Antibody Fv design against an Actinomycetota glutathione S-transferase

The target, a glutathione S-transferase from Actinomycetota (possibly one domain of it): MILHLAVRSDWEAARASGSYPWSTRGRTAEQEGYVHCSHEHQWRGVRDRFYADLSDDQLVLLVVDETKLSSPVVVEQLGGAPDAFPHIYGPLEISAVVEVRAVTRD

The starting Fv: VH: QVQLVQSGAEVKKPGASVKVSCKASGYTFTDYFLHWVRQAPGQGLEWMGYIHPHLGITKYNEKFKGKATMTSDTSASTAYMELSSLRSDDTAVYYCARTDWWWPGGEHYWGQGTTVTVSS VL: DIVMTQSPSTLSASVGDRVTITCKASQSILGFLAWYQQKPGKAPKLLISDASYLQSGVPSRFSGSGSGTEFTLTISSLQPDDFATYFCQQGLSVLLTFGQGTKLEIK

Structure prediction before any mutation:
């Protein structure tokens, strides 16, 4: 399982439309070249760096089953990132999201 | 030390093409986006697009689609930008740049620029 | 796309003056802003990253502030070497965008 941190309203729009086009905040998967994802220990750092102006109730964690993706997941350290992150090199199919987790303060 | 070293100045006639190179050193070439930025004489900086060398993924500013073609040779740690069907308004300095935004205080690196002059 | 609007476009000042250049983003970019100095015939030189992080070797008279949509570059006591063009750049989007530039001229 891998995680994708999403803006709640973007996820809700994607459920309605059948397509989730986003990657990191403000970037589409087409623009970035992949869907940026996280392992469990990584998503809070992404929240704190890229989503600091949004409250936790504006965010959701999408729990993605990699076996339901049509495209490969590559774990790689790109762009000066502090760690290697899982990247989906293709669409994040809505059917691959097996859980929508609330973002909570730890 | 991170360095981006670009090919030398070019003088071209209208209708020709030119290929500018940007050789990277001091870092893992495939780990970073490499951007191309143009600056016409007396003008500001204008983003042209990027290449992600790992998979050869490119994204162009709409203004430059059909004009610019970005490629890379990962074995030579070198990015290329080809400009086709040159016109006099393509006269500019062309930069490659690597920017790092993951960390506060991240470093940004620019090539020295390649002057392309298009004249009859 | 994130539009960066820089002001003023030209600024005339004297050695010793305090100068301020402003950059406004069309949407929040958090702290993802860089300031560059450029002299004729040279590549842009990074002065400040992440809105306020002064780069190594840049004189302490340069400072940056702001977050969200409004950002300021300040030179506290202008020196002869500071007459140049200054650009801001956002980095929240991988589709890079730059301010139009501010030409800082003597007098």
């Amino acid at each position: 399982m891998i995680l994708h941190l999403a803006v709640r309203s973007d996820w809700e729009a994607a459920r309605a439309s059948g397509s989730y086009p986003w990657s990191t905040r403000g970037r589409t998967a087409e623009q970035e070249g992949y869907v940026h994802c996280s392992h469990e220990h990584q998503w809070r750092g992404v929240r704190d760096r890229f989503y600091a102006d949004l409250s936790d109730d504006q965010l959701v964690l999408l729990v993605v089953d990699e076996t339901k993706l049509s495209s490969p997941v590559v774990v790689e350290q790109l762009g000066g990132a502090p760690d290697a992150f899982p990247h989906i090199y293709g669409p994040l199919e809505i059917s691959a999201v097996v859980e929508v987790r609330a973002v909570t303060r730890d | 030390q991170v360095q981006l070293v670009q090919s030398g100045a070019e003088v071209k006639k209208p209708g020709a093409s030119v290929k500018v190179s940007c050789k990277a050193s001091g870092y893992t070439f495939t780990d970073y986006f490499l951007h191309w930025v143009r600056q016409a004489p007396g003008q500001g900086l204008e983003w042209m697009g990027y290449i992600h060398p790992h998979l050869g993924i490119t994204k162009y500013n709409e203004k430059f689609k059909g004009k610019a073609t970005m490629t890379s040779d990962t074995s030579a740690s070198t990015a290329y930008m080809e400009l086709s069907s040159l016109r006099s308004d393509d006269t500019a300095v062309y930069y490659c740049a690597r920017t790092d935004w993951w960390w506060p205080g991240g470093e940004h690196y620019w090539g020295q620029g390649t002057t392309v002059t298009v004249s009859s | 796309d994130i539009v960066m609007t820089q002001s003023p476009s030209t600024l005339s000042a004297s050695v010793g003056d305090r100068v301020t250049i402003t950059c406004k983003a069309s949407q929040s970019i958090l702290g993802f802003l860089a300031w560059y100095q450029q002299k004729p015939g040279k590549a842009p030189k990074l002065l400040i990253s992440d809105a306020s992080y002064l780069q190594s070797g840049v004189p302490s008279r340069f400072s940056g502030s702001g977050s969200g949509t409004e950002f300021t570059l300040t030179i506290s006591s202008l020196q002869p070497d500071d007459f140049a063009t200054y650009f801001c750049q956002q980095g929240l989007s991988v589709l890079l965008t730059f301010g139009q530039g501010t030409k800082l001229e003597i007098k």

The site was mostly loop. It took in Arg25 to Arg27, Glu30 to Tyr34, the helical pair Arg49 and Phe50, and a strand and loop from Val74 to Pro82, along with His36, Phe85 and Tyr89. Binder residues are marked VH or VL, and unmarked residues are the target's. Numbering is sequential along each chain and follows no antibody scheme. All structures and binding outcomes here were computed, not measured.

Each round applied replacements to the working design, the best so far, which changed only when a variant came out ahead.

Round 1 tried VH His52Asp + VH His54Asn + VH Gly105Asn + VL Phe32Leu and came out behind in the prediction. VH His52 had rested against Leu78, and VL Phe32 against Arg49 and Phe50, while VH His54 only grazed Glu76 and Tyr89 and VH Gly105 had no steady partner. Removing rings may have cost packing, but the variant could not be placed reliably.

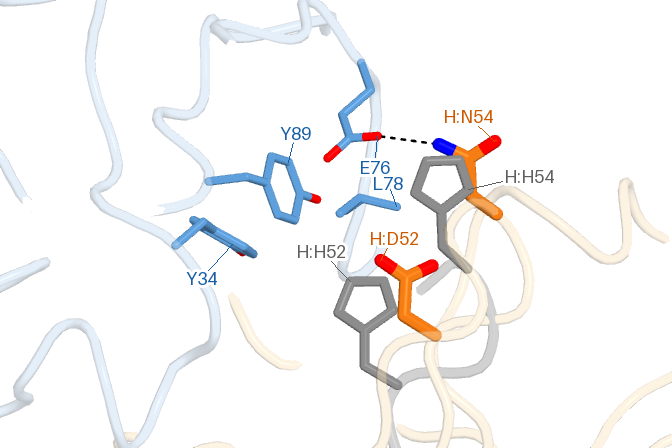
VH His52Asp + VH His54Asn near Tyr34, Glu76, Leu78 and Tyr89, with old side chains gray, new ones orange and target residues blue. Throughout, dashed lines are the polar contacts of just the one model drawn; the description keeps to bonds found in a majority of the models.

In round 2, VL Ser28Phe was computed to be about neutral. The serine had hardly reached Asp53, whereas the ring lay against it, and VH Lys59 gained a salt bridge to Glu30. A carboxylate offers a phenyl ring little, which may be why the added contact brought no gain.

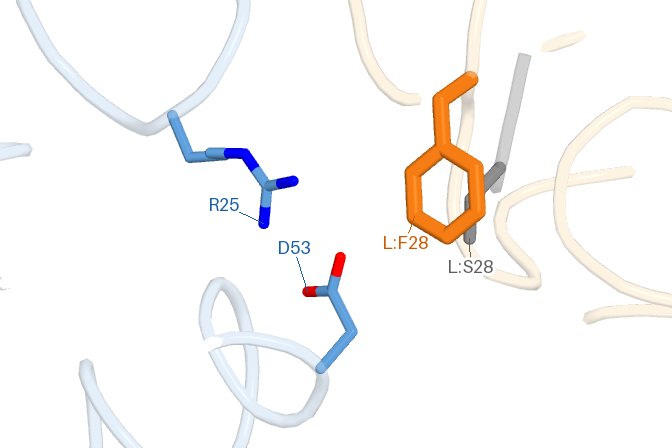
VL Ser28Phe beside Arg25 and Asp53.

Round 3 made VL Ser28Arg, leaving the Fv less likely to bind, by the model. Arginine could in principle pair with Asp53, which the serine had brushed, but no dependable pose emerged and the contacts did not explain the loss.

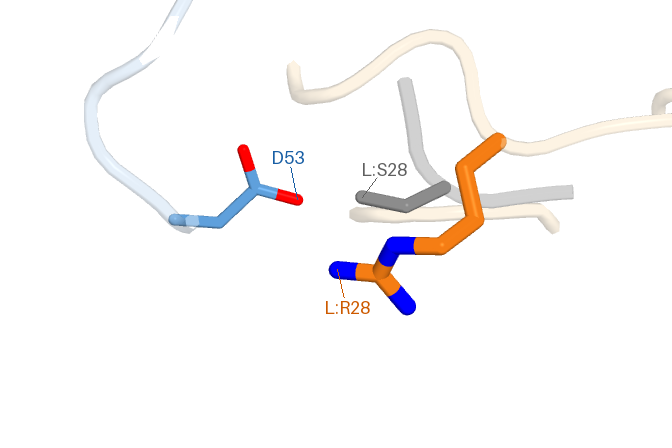
VL Ser28Arg beside Asp53.

Round 4 combined VH His52Phe + VH Leu55Lys + VL Ser28Arg + VL Asp50Glu and was computed to be unfavorable. The replacements altered the partners of Leu78 (VH His52) and Tyr89 (VH Leu55), and lengthened the acid that formed a salt bridge with Arg49 (VL Asp50). The new contacts were uncertain, and since VL Ser28Arg had already lost on its own, the others could not be judged.

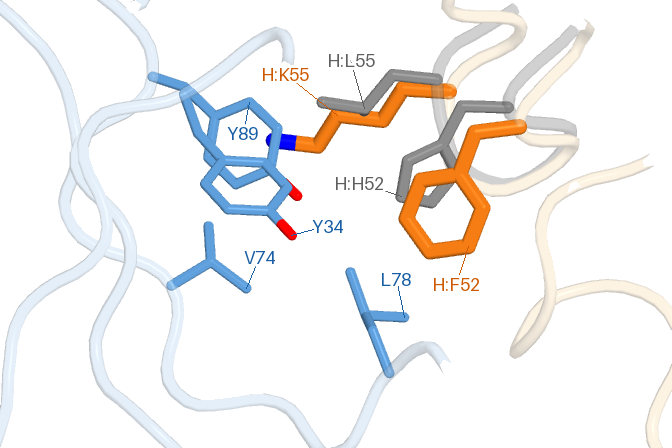
VH His52Phe + VH Leu55Lys laid onto the earlier pose, with Tyr34, Val74, Leu78 and Tyr89.

VH Tyr32Lys, in round 5, came out about level in the prediction. The tyrosine had lain on Gly79, and the lysine instead hydrogen-bonded to the Gln77 backbone in a shifted pose. VH Phe33 gained packing on Gly33 and Tyr89, but VH Trp101 and VH Trp102 lost backbone hydrogen bonds to Arg49, and VH Asp31 drew near the like charge of Glu76. These effects plausibly cancelled.

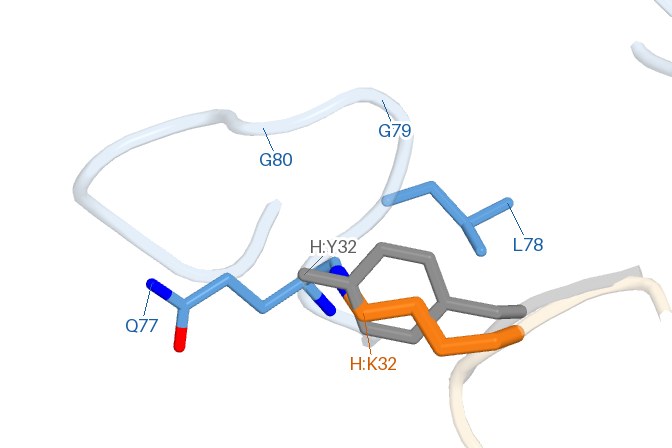
VH Tyr32Lys with Gln77 to Gly80, the old binder laid onto the new pose.

Round 6, VH Thr30Tyr + VH Tyr32Arg + VH Tyr50Ser + VL Leu30Phe, fell behind in the prediction. Previously VH Thr30 had skimmed Leu78, VH Tyr32 had covered Gly79, VH Tyr50 had hydrogen-bonded to the Gln31 backbone, and VL Leu30 had met Phe50 and Asp53. Serine was probably too short to keep that bond, though without a trustworthy pose no single cause stood out.

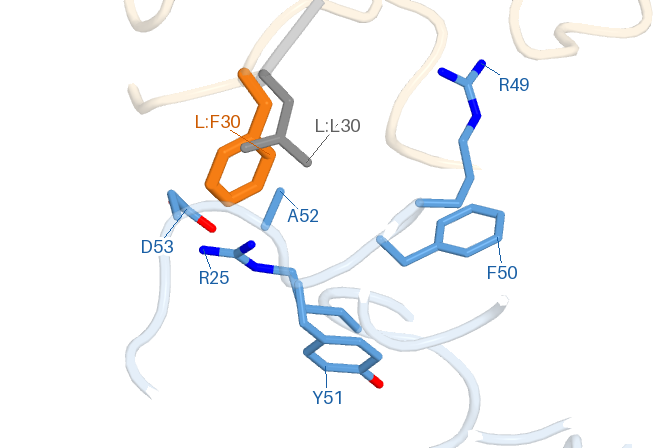
VL Leu30Phe laid onto the earlier pose, with Arg25 and Arg49 to Asp53.

With VH Tyr32Ala + VH Tyr50His + VH Trp103Met + VL Leu30Arg, the round 7 variant was less likely to bind, by the model. All four positions had touched the target. VH Trp103 had leaned on Pro82 and hydrogen-bonded to the Gly80 backbone, a bond that a methionine side chain cannot donate. Lost aromatic surface may have mattered, but the variant's placement was unresolved. The starting Fv remained the working design.

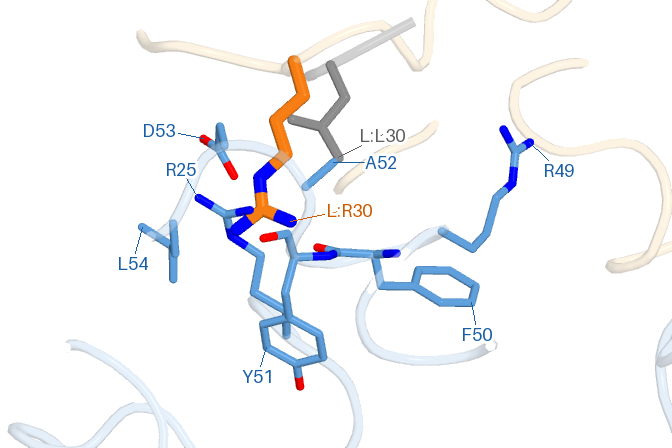
VL Leu30Arg laid onto the earlier pose, with Arg25 and Arg49 to Leu54.

Round 8 made the single replacement VL Phe32Tyr, which came out far ahead in the prediction and gave the new working design. The phenylalanine had sat on Arg49 and Phe50, whereas the tyrosine lay against Arg27 in a shifted pose. VH Trp102 gained hydrogen bonds to Thr24 and Glu32, and VH Leu55 reached Val74. The backbone bonds from VH Trp101 and VH Trp102 to Arg49 were lost, and VL Leu30 left Phe50. The added hydroxyl may have suited the polar surroundings of Arg27 and so favored a different seating of the whole Fv.

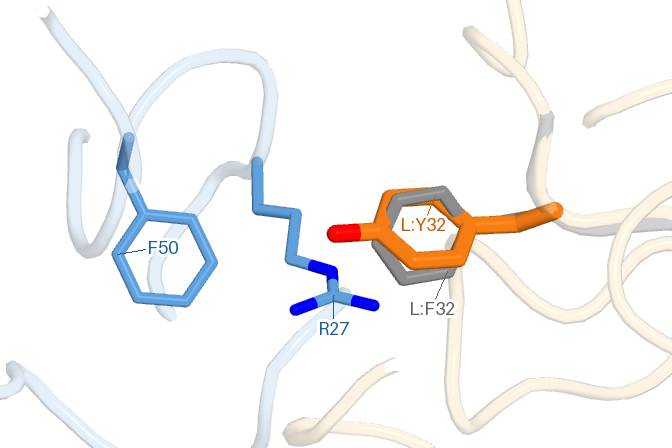
VL Phe32Tyr with Arg27 and Phe50, the old binder laid onto the new pose.

In round 9, VH Phe33Thr + VH Tyr50Asp was computed to be strongly unfavorable. In the working design VH Phe33 spanned Gly33, Tyr34 and Leu78, while VH Tyr50 only grazed Gly33. No reliable pose was found, but threonine would probably have underfilled that patch, and aspartate added negative charge facing a site with several glutamates.

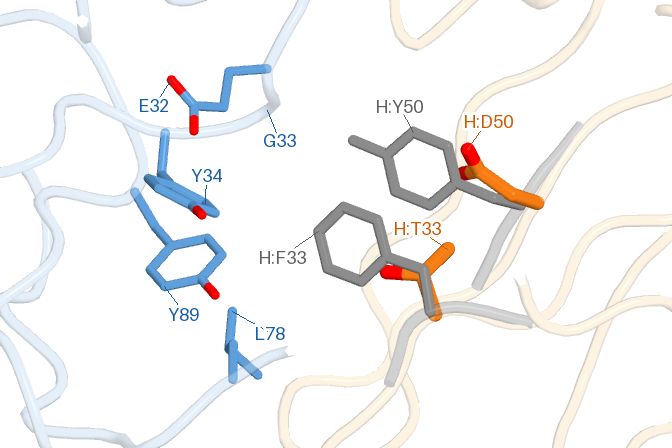
VH Phe33Thr + VH Tyr50Asp near Glu32, Gly33, Tyr34, Leu78 and Tyr89.

Round 10 paired VH Asp31Asn + VL Tyr32Ile and ended far behind in the prediction. The isoleucine settled on Arg49 and Phe50 instead of Arg27, and VH Trp102 lost its bonds to Thr24 and Glu32. VH Asn31 only skimmed Gln77 to Gly79, where the aspartate had made a backbone hydrogen bond to Gly79. This resembled a reversal of round 8, pointing to the missing tyrosine, although neither replacement was isolated.

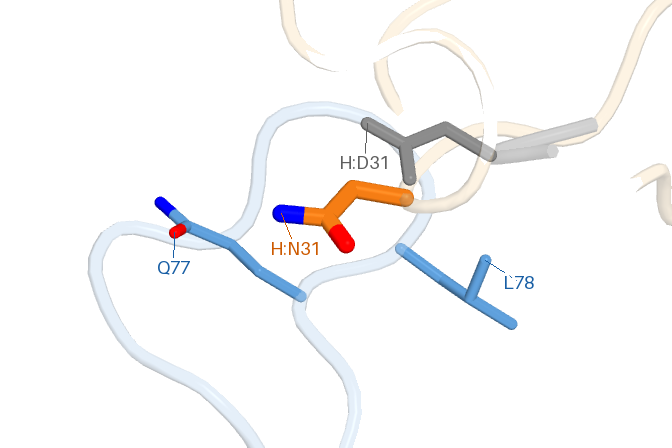
VH Asp31Asn beside Gln77 and Leu78.

VH Tyr50Gln + VH His52Phe, in round 11, made the Fv much less likely to bind, by the model. VH Tyr50 had little contact to lose, but VH His52 had been resting on Tyr89 and hydrogen-bonding to both it and Glu76. A phenylalanine side chain can make neither bond, a plausible cause even though the variant's own contacts were uncertain.

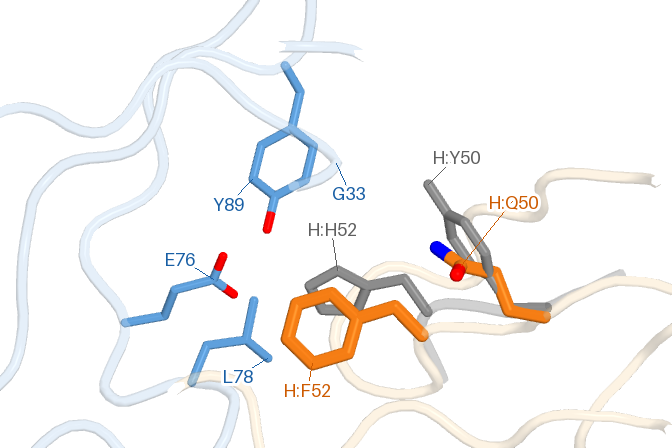
VH Tyr50Gln + VH His52Phe laid onto the earlier pose, with Gly33, Glu76, Leu78 and Tyr89.

Round 12 tried VH Trp101Tyr + VL Leu92Phe, which was computed to make little difference and was not kept. The tryptophan had packed on Leu78 and Gly79 and made a backbone hydrogen bond to Arg27, while the tyrosine merely brushed Glu32. VL Phe92 retained the leucine's contacts with Arg27 and added Gly26, perhaps compensating. VH Trp102 again lost its bonds to Thr24 and Glu32, suggesting that these were not essential.

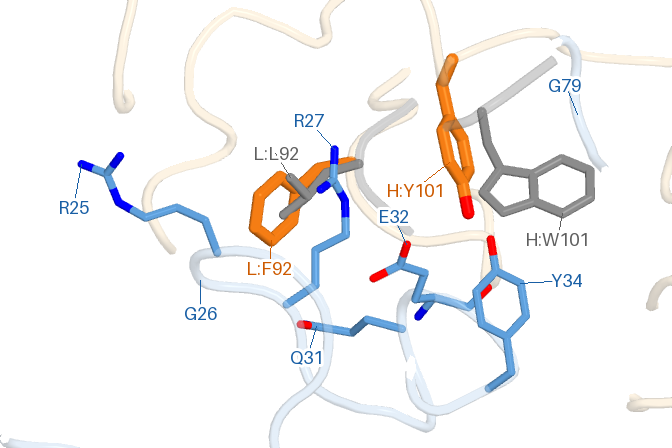
VH Trp101Tyr + VL Leu92Phe with Arg25 to Arg27, Gln31, Glu32, Tyr34 and Gly79.

In round 13, VH Tyr32His + VL Leu30Phe was computed to be favorable, and both replacements entered the working design. The histidine kept the tyrosine's contact with Gly79 but not Gly80, and VH Asp100 also came to rest on Gly79. VL Phe30 covered Arg25 and Gly26, where leucine had hardly reached Arg25. A closer fit at either loop could have accounted for the gain.

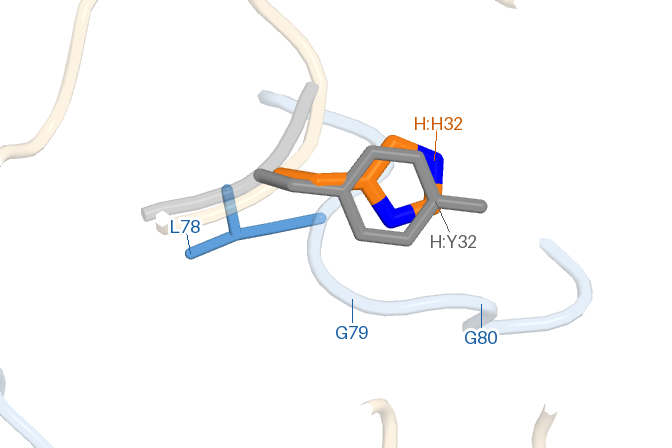
VH Tyr32His beside Leu78, Gly79 and Gly80.

Round 14, VH Asp31Ser + VH His52Asn + VL Phe30Ile + VL Tyr32Leu, came out far behind in the prediction. The pose shifted, and both VL positions left the Arg25 to Arg27 loop for Phe50. VH Ser31 kept the backbone bond to Gly79, but VH Asn52 lacked the histidine's bonds to Glu76 and Tyr89, and VH Lys59 lost its salt bridge to Glu30. As in round 10, an aliphatic residue in place of VL Tyr32 seemed unable to hold the newer seating, though other replacements may have contributed.

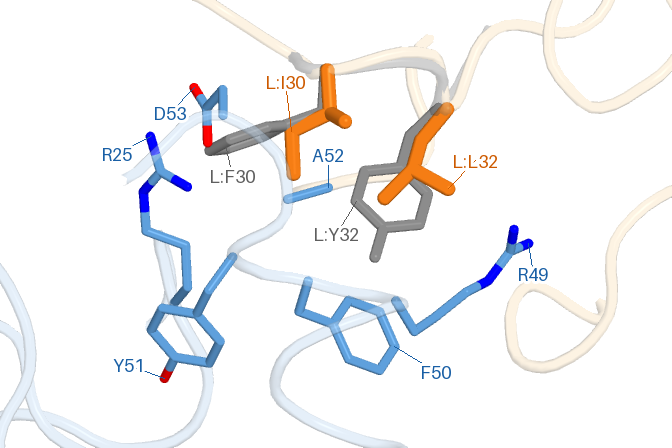
VL Phe30Ile + VL Tyr32Leu with Arg25 and Arg49 to Asp53, the old binder laid onto the new pose.

Round 15 brought VH Asp31Asn + VH Leu55Ile + VH Pro104Gly + VH Gly105Asn. This variant was more likely to bind, by the model, and became the working design. VH Asn31 kept the backbone bond to Gly79, and VH Ile55 the packing on Val74 and Tyr89. VH Gly104 gave up most of the proline's contact with Arg49, and VH position 105 still had no steady partner. Elsewhere, VH His54 gained a hydrogen bond to Glu76 and VH Phe33 met Gly33. VH Trp102 left His36 and Ala81 and reached Arg27, which VL Tyr32 no longer touched closely. The benefit may have been indirect, perhaps through a reshaped CDR-H3, and could not be assigned to one replacement.

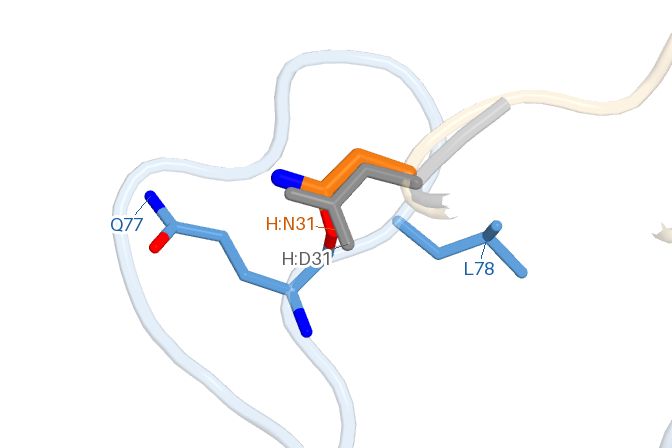
VH Asp31Asn with Gln77 and Leu78.

In round 16, VL Phe30Glu + VL Val94Lys was computed to be unfavorable. The glutamate only grazed Gly26, where the ring had covered it and Arg25. The lysine kept the valine's backbone bond to Gln31 and packing on Glu32, and added a bond to the Glu32 backbone. VH Trp101 and VH Trp102 gained backbone bonds to Gly79, but VH Phe33, VH Lys59 and VH Asp100 lost packing on Gly33, Glu30 and Gly79, respectively. The extra hydrogen bonds apparently did not make up for the altered fit.

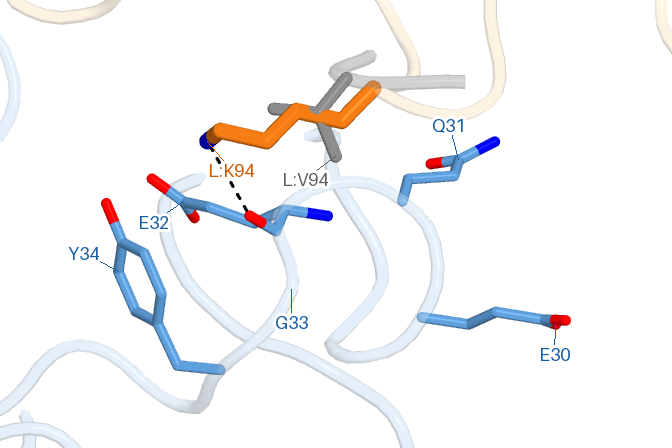
VL Val94Lys beside Glu30 to Tyr34.

VL Phe30Asp alone, in round 17, came out roughly even in the prediction, and the working design stood. The aspartate gave up the packing on Arg25 and Gly26 and found no steady partner. The ring therefore seemed dispensable in this design, which cautioned against crediting it for round 13 or blaming its removal for round 16.

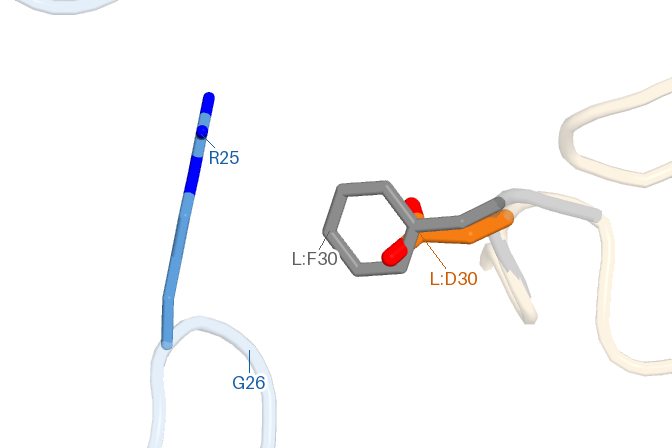
VL Phe30Asp beside Arg25 and Gly26.

The best design overall was that of round 15, far ahead of the start in the prediction and with a confidently modelled interface. It carried VH Asp31Asn + VH Tyr32His + VH Leu55Ile + VH Pro104Gly + VH Gly105Asn + VL Leu30Phe + VL Phe32Tyr.

Its sequence: VH: QVQLVQSGAEVKKPGASVKVSCKASGYTFTNHFLHWVRQAPGQGLEWMGYIHPHIGITKYNEKFKGKATMTSDTSASTAYMELSSLRSDDTAVYYCARTDWWWGNGEHYWGQGTTVTVSS VL: DIVMTQSPSTLSASVGDRVTITCKASQSIFGYLAWYQQKPGKAPKLLISDASYLQSGVPSRFSGSGSGTEFTLTISSLQPDDFATYFCQQGLSVLLTFGQGTKLEIK

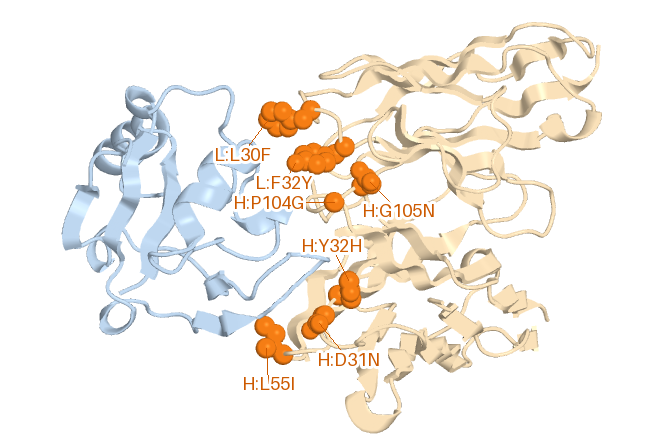
The whole final complex, with the target pale blue, the binder pale orange and side chains that differ from the start as orange spheres.

The predictions most clearly favored tyrosine at VL 32, apparently for the seating it encouraged, since its own packing on Arg27 did not persist. The final interface rested on large aromatics, with VH Trp102 against Arg27, Glu32 and Phe50, VH Trp103 against Arg49, Phe50, Gly80 to Pro82 and Phe85, and VH Phe33 over Gly33, Tyr34 and Leu78. Histidines at VH 52 and VH 54 hydrogen-bonded to Glu76, aliphatic residues at VH 55 and VH 57 covered Tyr89, and VH Lys59 paired with Glu30. VL 92 to 95 lay along Arg27 and Glu30 to Glu32. Several of these preferences came from the modelled structure and were never tested singly.

The predictions left room for variety at VH 31, which met Gly79 through its backbone, and at VL 30. They disfavored arginine at VL 28 in the starting Fv. In combination with other replacements, they also disfavored aliphatic residues at VL 32, a small residue at VH 33, and the loss of VH His52 or VH Tyr50.